# Reshaping a minibinder against Sebaldella phosphinothricin acetyltransferase

The target is phosphinothricin acetyltransferase from Sebaldella.

Target sequence: MIRSVRLSDAEAIAKIYNYYVKETTVTFETEEIDITEMEKRIKKTLEYGYPFIVHEEEGIVTGYAYVRKWRERISYNNTLETSIYVDKDKKTKGTGKKLYNSLIEKCKKSGVHVLIGVLSHTNTASKKLHKNTGFEKTGHFKEAANKFGKFIDVEFWSLILKAAG

Starting binder sequence: GLTPEEKLEILERELEASEREFERLVREAREGKKLLREFDRLAKKLRNVARRLFAVMQEPGIPPETKRAAERALARKMAAAQRVNRAMAAQ

Here is the predicted structure of the unmutated complex.
């Protein structure tokens, strides 16, 4: 089941996210965040009126997806950056695709023009997800991130949304 | 200081005023005016309302009825923000 986030989801969301922070290059963040910081991020997204959604199975949050401003200048207001994470232990087939398709539809209805995904070049699961939901690779920045003492190439994937009317 | 109920009442009035301002801007945009900055300013006002609603919802000792009313106001603000975002995209 996909639904809008609640502030009470912050603990479950932080637990999902912090695995990726600590163990992977899926996110470029290097330090785990606490529940208060995750609440702050949820509030920030909701303050802008942007979608923040979760996938829930039998009362358990199994994944989440949201968007944020890509860049500050007002001319970029129609372009948002996406984030999506699925619980490593509850990777039901298709959870990521269901979340991303729902996020994309909500953004389309809100007048968003472009979605940007930012990925490690080695993140094959995310690249497959982006390709399968209609994104295309539009950039490759060599060694733009550093994690675990290693420089990592960063890929940009974009989806142009065709507004209704 | 103000009670959570009084804070919520102020925020509800600000939200109503923002909704009226939105309706006015939409009419002016339909007449051909370029109003991106005005919609952006309204979006900033709505973000401020949301921040203050979150603060009310988290006040120690808040009566449950007041917390639920603040949650409803946040949902109303979310809908308004989405309308403003769509209007800005059309500018």
């Amino acid at each position: 089941m996909i639904r809008s986030v609640r502030l009470s989801d912050a603990e479950a969301i932080a637990k999902i996210y912090n695995y990726y922070v600590k163990e992977t290059t899926v996110t470029f963040e290097t330090e785990e965040i606490d529940i208060t910081e995750m609440e702050k991020r949820i509030k920030k997204t909701l303050e802008y009126g942007y979608p923040f959604i979760v996938h829930e199975e039998e009362g358990i949050v199994t994944g989440y997806a949201y968007v944020r401003k890509w860049r500050e200048r007002i001319s970029y207001n129609n372009t948002l950056e996406t984030s999506i994470y699925v619980d490593k232990d509850k990777k039901t087939k298709g959870t990521g695709k269901k979340l991303y398709n729902s996020l994309i539809e909500k953004c389309k209805k809100s007048g968003v023009h472009v979605l940007i995904g930012v990925l490690s070049h080695t993140n094959t699961a995310s690249k497959k997800l982006h390709k399968n939901t209609g994104f295309e690779k539009t950039g490759h920045f060599k060694e733009a991130a550093n994690k675990f003492g290693k420089f990592i190439d960063v890929e940009f994937w974009s989806l142009i949304l065709k507004a209704a009317g | 200081g103000l009670t959570p109920e009084e804070k919520l009442e102020i925020l509800e009035r600000e939200l109503e005023a923002s909704e009226r301002e939105f309706e006015r801007l939409v009419r002016e945009a339909r007449e051909g005016k370029k109003l991106l900055r005005e919609f952006d300013r309204l979006a900033k006002k709505l973000r401020n309302v949301a921040r203050r609603l979150f603060a009310v919802m988290q006040e120690p000792g808040i009566p449950p009825e007041t917390k639920r009313a603040a949650e409803r106001a946040l949902a109303r603000k979310m809908a308004a923000a989405q309308r403003v975002n769509r209007a800005m995209a059309a500018q």

Every structure and binding outcome here comes from computation, and nothing has been measured.

## Helix 3 and the target's loops

The first mutant carries Asn85→Arg in the binder's helix 3, and the prediction is that it probably binds much less tightly than the starting design. Asn85 hydrogen-bonds to the backbone of the target's Tyr48. Arginine keeps that bond, reaches the backbones of Gly49 and Ser110, and rests against Tyr50. Elsewhere on the binder, Gln82 gains contact with Ser110, while Lys77 loses its bond to the target's Leu46 backbone. These contacts do not explain so large a loss, and the starting design remains the running best.

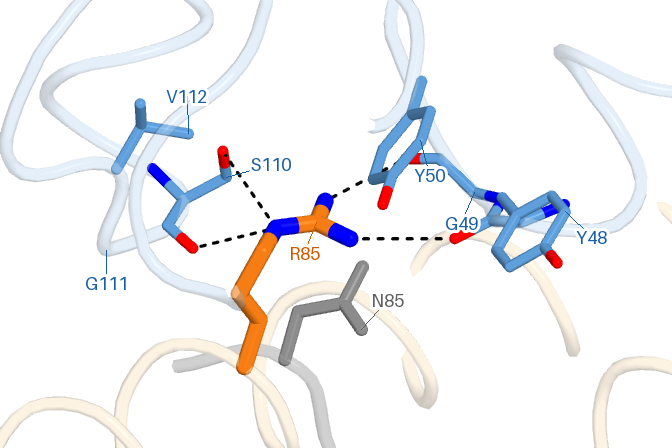
Asn85→Arg near the target's Tyr48, Gly49, Tyr50 and Ser110, with the old side chain in gray, the new one in orange and target residues in blue. In every panel, a dashed line is a polar contact in that particular model; some don't hold up in repeat predictions, and the text doesn't count them.

For Met78→Tyr, also in helix 3, the predicted outcome against the running best is a gain. Methionine lies against the target's Leu46 and Gly49, where a helix gives way to a loop. Tyrosine keeps both contacts, extends to Tyr50 and hydrogen-bonds to its backbone. A flat ring tipped with a hydroxyl seems well suited to a patch that mixes nonpolar surface with exposed backbone. Although the binder's Lys77 loses its bond to Leu46, this mutant becomes the running best.

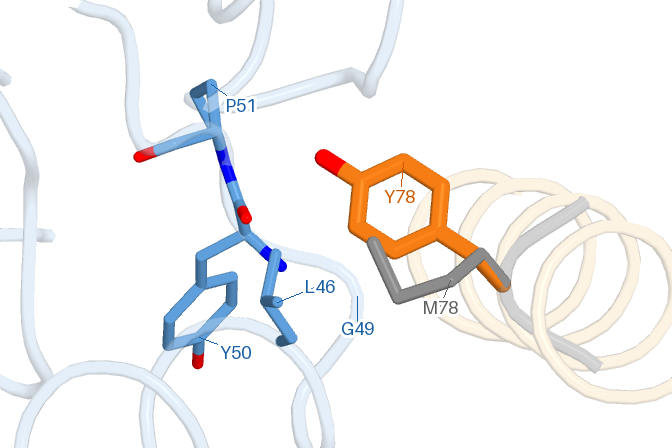
Met78→Tyr beside the target's Leu46, Gly49, Tyr50 and Pro51.

With Arg86→Ala applied, predicted binding is roughly maintained. Arginine, late in helix 3, leans on the target's Ser110, which alanine only grazes. That contact apparently contributes little, and the running best keeps Arg86.

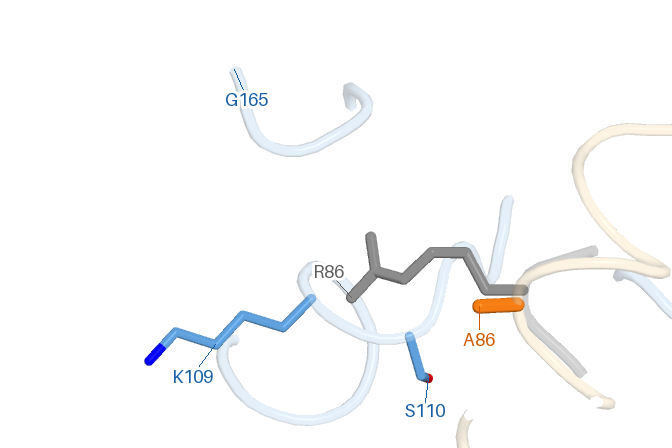
Arg86→Ala facing the target's Lys109 and Ser110.

As I read the prediction, Ala81→Pro is a large loss for binding. Alanine sits in helix 3, just brushing the target's Tyr48 and Gly49, and the mutant yields no reliable model of the complex. Proline lacks the amide hydrogen that a helix needs, so it may distort the segment carrying the binder's Tyr78 and Asn85.

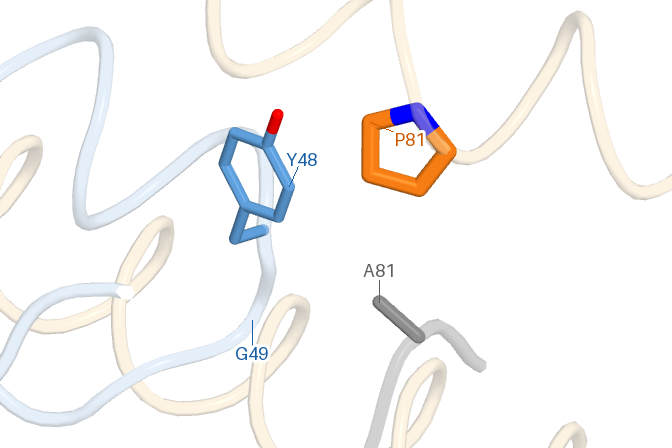
Ala81→Pro, overlaid on the earlier design's pose, near the target's Tyr48 and Gly49.

Together, Arg86→Trp and Ala89→Thr probably leave the binder holding the target far less tightly, according to the prediction. The original residues meet the target's Ser110 and Gly111, respectively, but the mutant cannot be placed with confidence. Tryptophan adds rigid bulk, and threonine adds a branch close to the backbone that helices tend to disfavor. Either could be responsible, and neither is carried forward.

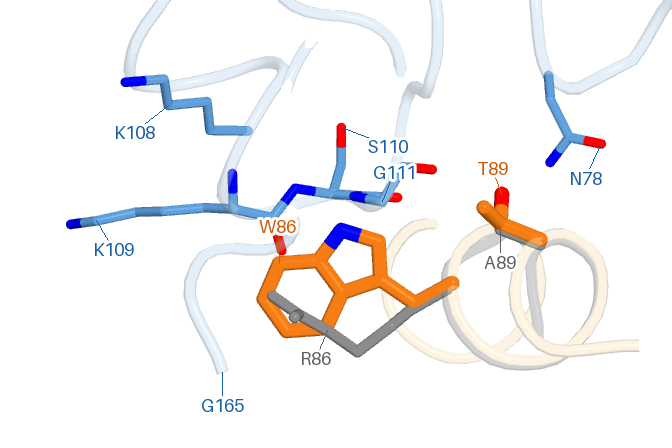
Arg86→Trp and Ala89→Thr, overlaid on the earlier design's pose, near the target's Lys109, Ser110 and Gly111.

The computed outcome for Tyr78→Leu, compared with the running best, is a loss. Leucine still meets the target's Leu46 but gives up Gly49, Tyr50 and the backbone hydrogen bond. Hydrophobicity alone seems insufficient here: the side chain probably also needs to reach the loop, as methionine partly does and tyrosine does more fully.

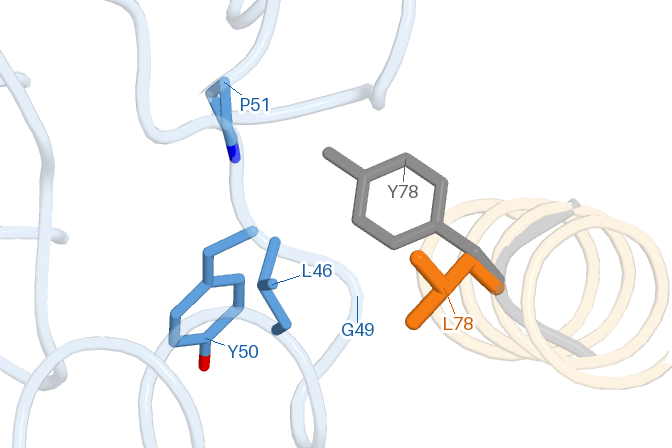
Tyr78→Leu beside the target's Leu46, Gly49 and Tyr50.

With Asn85→Arg applied again, now alongside Tyr78, predicted binding is sharply reduced. Where asparagine bonds to the target's Tyr48 backbone, arginine this time gives no dependable binding arrangement. The same result in both backgrounds suggests that a long, charged side chain fits poorly here.

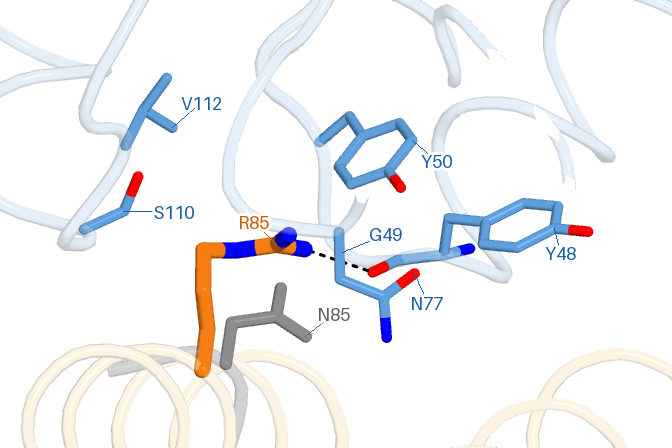
Asn85→Arg among the target's Tyr48, Tyr50, Asn77 and Ser110.

I read Arg86→His as a predicted loss for binding. Arginine's contact with the target's Ser110 gives way to glancing contacts with Lys109, Ser110 and Gly111. Since alanine also loosens that contact without penalty, the contacts alone do not explain the loss. A stiff ring may be harder to accommodate than a small or flexible side chain, which would also fit the tryptophan-containing mutant.

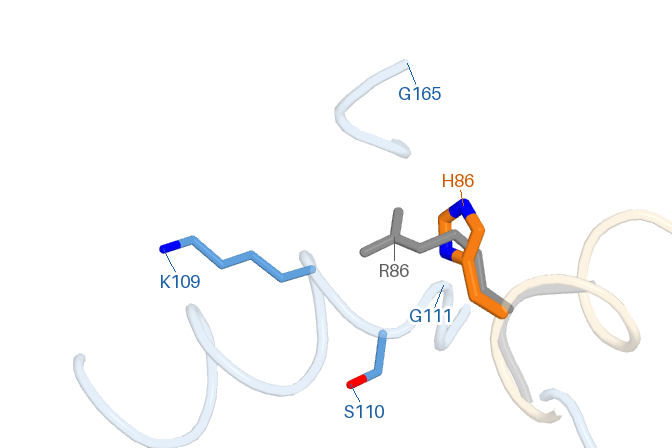
Arg86→His facing the target's Lys109, Ser110 and Gly111.

Asn85→Gln probably leaves the binder attached much less tightly, going by the prediction. Glutamine offers the same amide that asparagine presents to the target's Tyr48 backbone, only one methylene farther out, yet no convincing complex emerges. Taken with arginine, this suggests that side-chain length matters at this position. Asn85 stays.

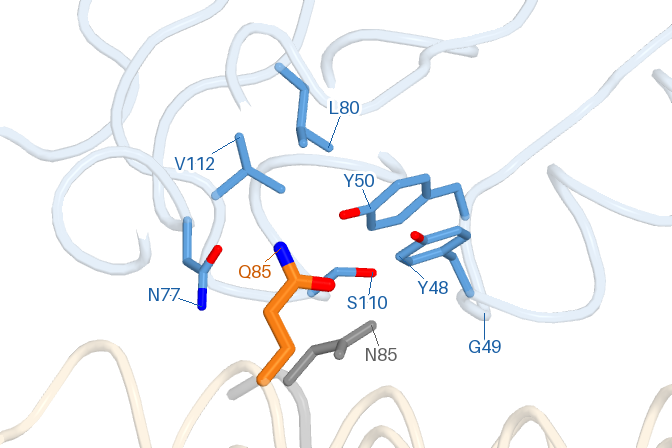
Asn85→Gln among the target's Tyr48, Gly49, Tyr50 and Ser110.

## The target's helix from Lys43 to Tyr48

For Arg47→Asn in the binder's helix 2, the predicted outcome relative to the running best is a heavy loss. The binder's Arg47 lies along the target's Glu47 and Tyr48, whereas the mutant's placement is uncertain. Asparagine is probably too short to cover those residues, and it also removes a positive charge near a glutamate.

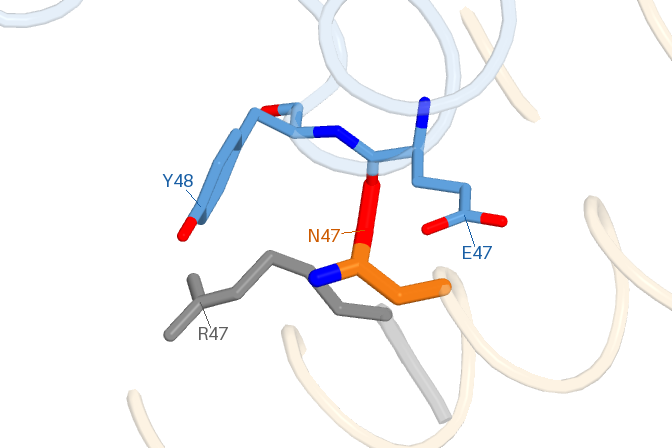
The binder's Arg47→Asn opposite the target's Glu47 and Tyr48.

With Lys77→Arg applied in helix 3, binding is predicted to be enhanced. In the running best, lysine hydrogen-bonds to the backbone of the target's Glu47. Arginine keeps that bond, restores the one to the Leu46 backbone and nestles against Glu47, although the binder's Phe54 loses contact with that glutamate. Carbonyls at the end of a helix often lack partners, and arginine's broad guanidinium group can plausibly serve neighboring ones better than lysine's amine. This mutant becomes the running best.

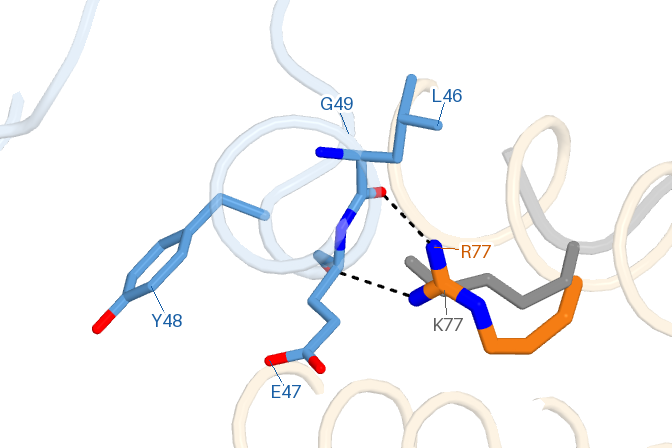
Lys77→Arg beside the target's Leu46, Glu47, Tyr48 and Gly49.

To my eye, the prediction makes Phe54→Lys a severe loss for binding. From helix 2, phenylalanine presses against the target's Leu7 and Lys43, and with lysine there is no trustworthy bound model. The substitution removes a broad nonpolar surface and brings a positive charge toward a leucine and another lysine, both likely to be costly.

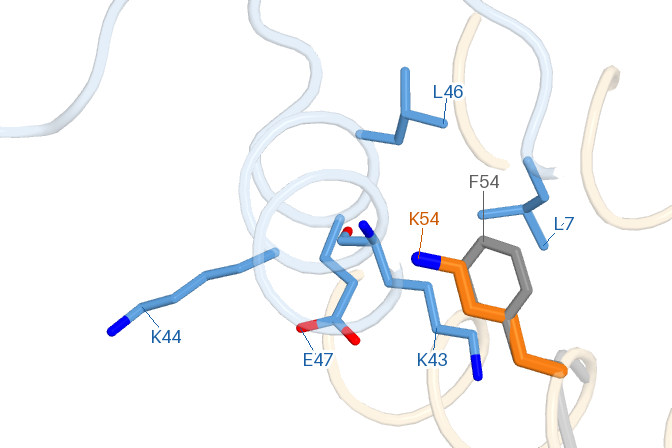
Phe54→Lys, overlaid on the earlier design's pose, near the target's Leu7, Lys43 and Leu46.

## The target's turn from Glu47 to Tyr50

Combined, Glu9→Ala and Ala81→Gln probably leave the binder gripping the target more tightly, by the prediction. Position 9, in helix 1, has no consistent target contact before or after. At position 81, alanine only skims the target's Glu47, Tyr48 and Gly49, while glutamine settles against Tyr48 and Gly49. The binder's Gln82 also gains contact with Gly49. Filling this space is a plausible source of the gain, but neither substitution is tested alone. Both enter the running best.

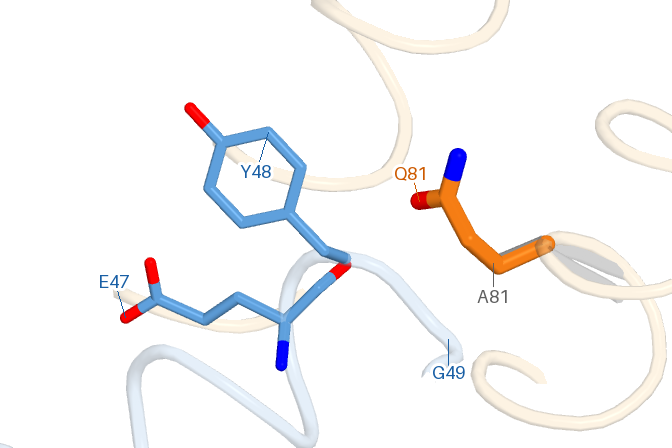
Ala81→Gln beside the target's Glu47, Tyr48 and Gly49.

The modelled outcome for Arg51→Tyr, set against the running best, is a large loss. Arg51, in helix 2, rests against the target's Glu47 and forms a salt bridge with it. The mutant has no well-defined position on the target. Tyrosine cannot replace the charge pairing, which likely helps anchor this helix.

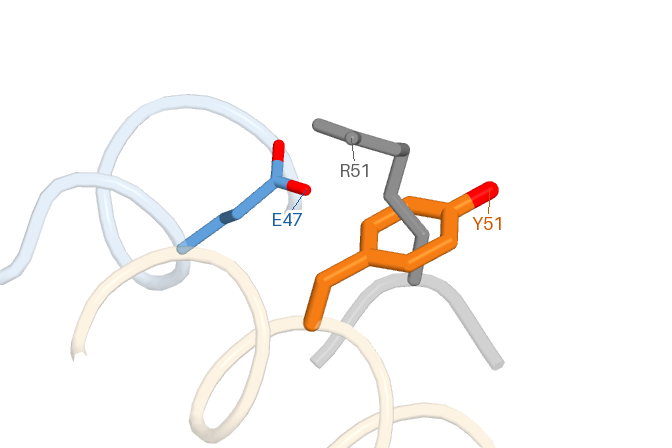
Arg51→Tyr opposite the target's Glu47.

With Tyr78→Lys applied, expected binding is greatly reduced. Tyrosine covers the target's Leu46, Gly49 and Tyr50 and bonds to the Tyr50 backbone, while the lysine mutant gives no credible complex. Lysine has length, but it is narrow and charged, probably a poor match for a partly nonpolar patch that does best with a ring.

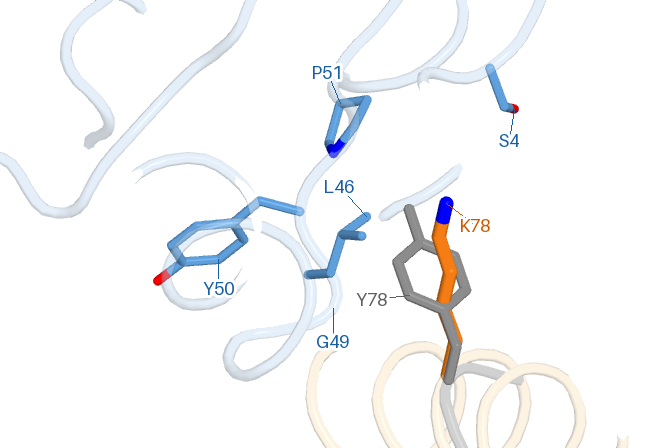
Tyr78→Lys, overlaid on the earlier design's pose, near the target's Leu46, Gly49, Tyr50 and Pro51.

The way I see it, Arg47→Met together with Gln81→Glu is a major predicted loss. In the running best, the binder's Arg47 meets the target's Glu47 and Tyr48, and Gln81 meets Tyr48 and Gly49. The mutant cannot be positioned reliably. Methionine retains much of arginine's length but drops its charge, while glutamate brings negative charge near the target's Glu47 and backbone carbonyls. Both could hurt, and their effects cannot be separated.

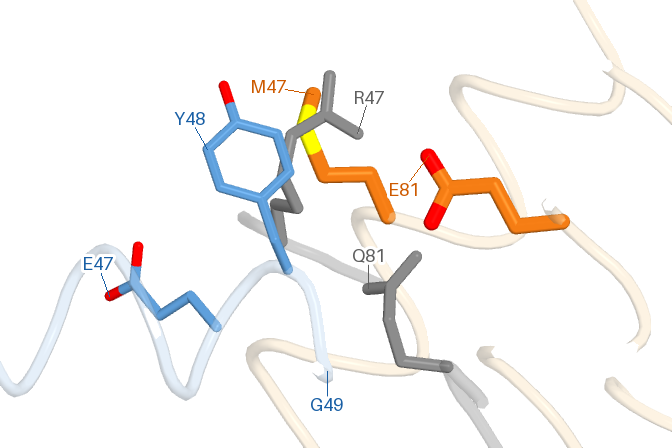
The binder's Arg47→Met and Gln81→Glu near the target's Glu47, Tyr48 and Gly49.

## The complete interface

The overall best design carries Glu9→Ala, Lys77→Arg, Met78→Tyr and Ala81→Gln. It is predicted to bind far better than the starting design, with a confidently modelled interface.

Final binder sequence: GLTPEEKLAILERELEASEREFERLVREAREGKKLLREFDRLAKKLRNVARRLFAVMQEPGIPPETKRAAERALARRYAAQQRVNRAMAAQ

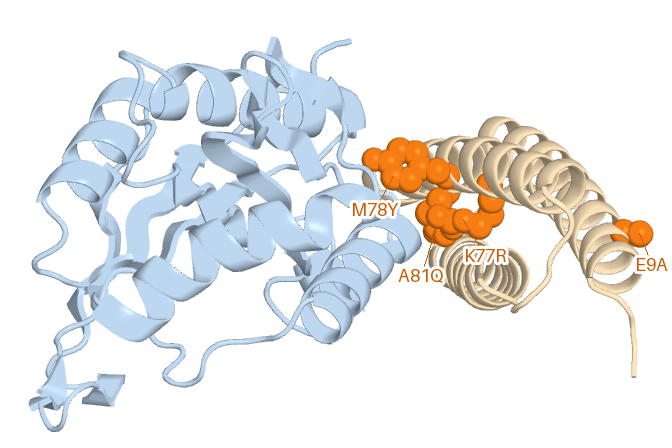
The whole final complex, with the target in pale blue, the binder in pale orange and the side chains that differ from the start as orange spheres.

## What the target wants

The predictions favor a binder that surrounds the target's Leu46 to Tyr50 and satisfies the exposed backbone there. On helix 3, that means arginine at 77 for the Leu46 and Glu47 backbone, tyrosine at 78 for surface coverage and a bond to Tyr50, and a short asparagine at 85 for Tyr48. Neutral glutamine at 81 appears to suit the turn, though the evidence comes from paired substitutions.

On helix 2, they favor arginines at 47 and 51 around the target's Glu47, and phenylalanine at 54 against Leu7, Lys43 and Leu46. The binder's Leu36 and Asp40 meet the target's Ile74, Ala50 meets Glu47, and Gln58 bonds to Lys43, but these positions are untested. Position 86 accepts alanine about as well as arginine.

The predictions argue against lengthening residue 85, putting leucine or lysine at 78, placing proline at 81, introducing a ring at 86, charging position 54, or removing the positive charges that face the target's Glu47.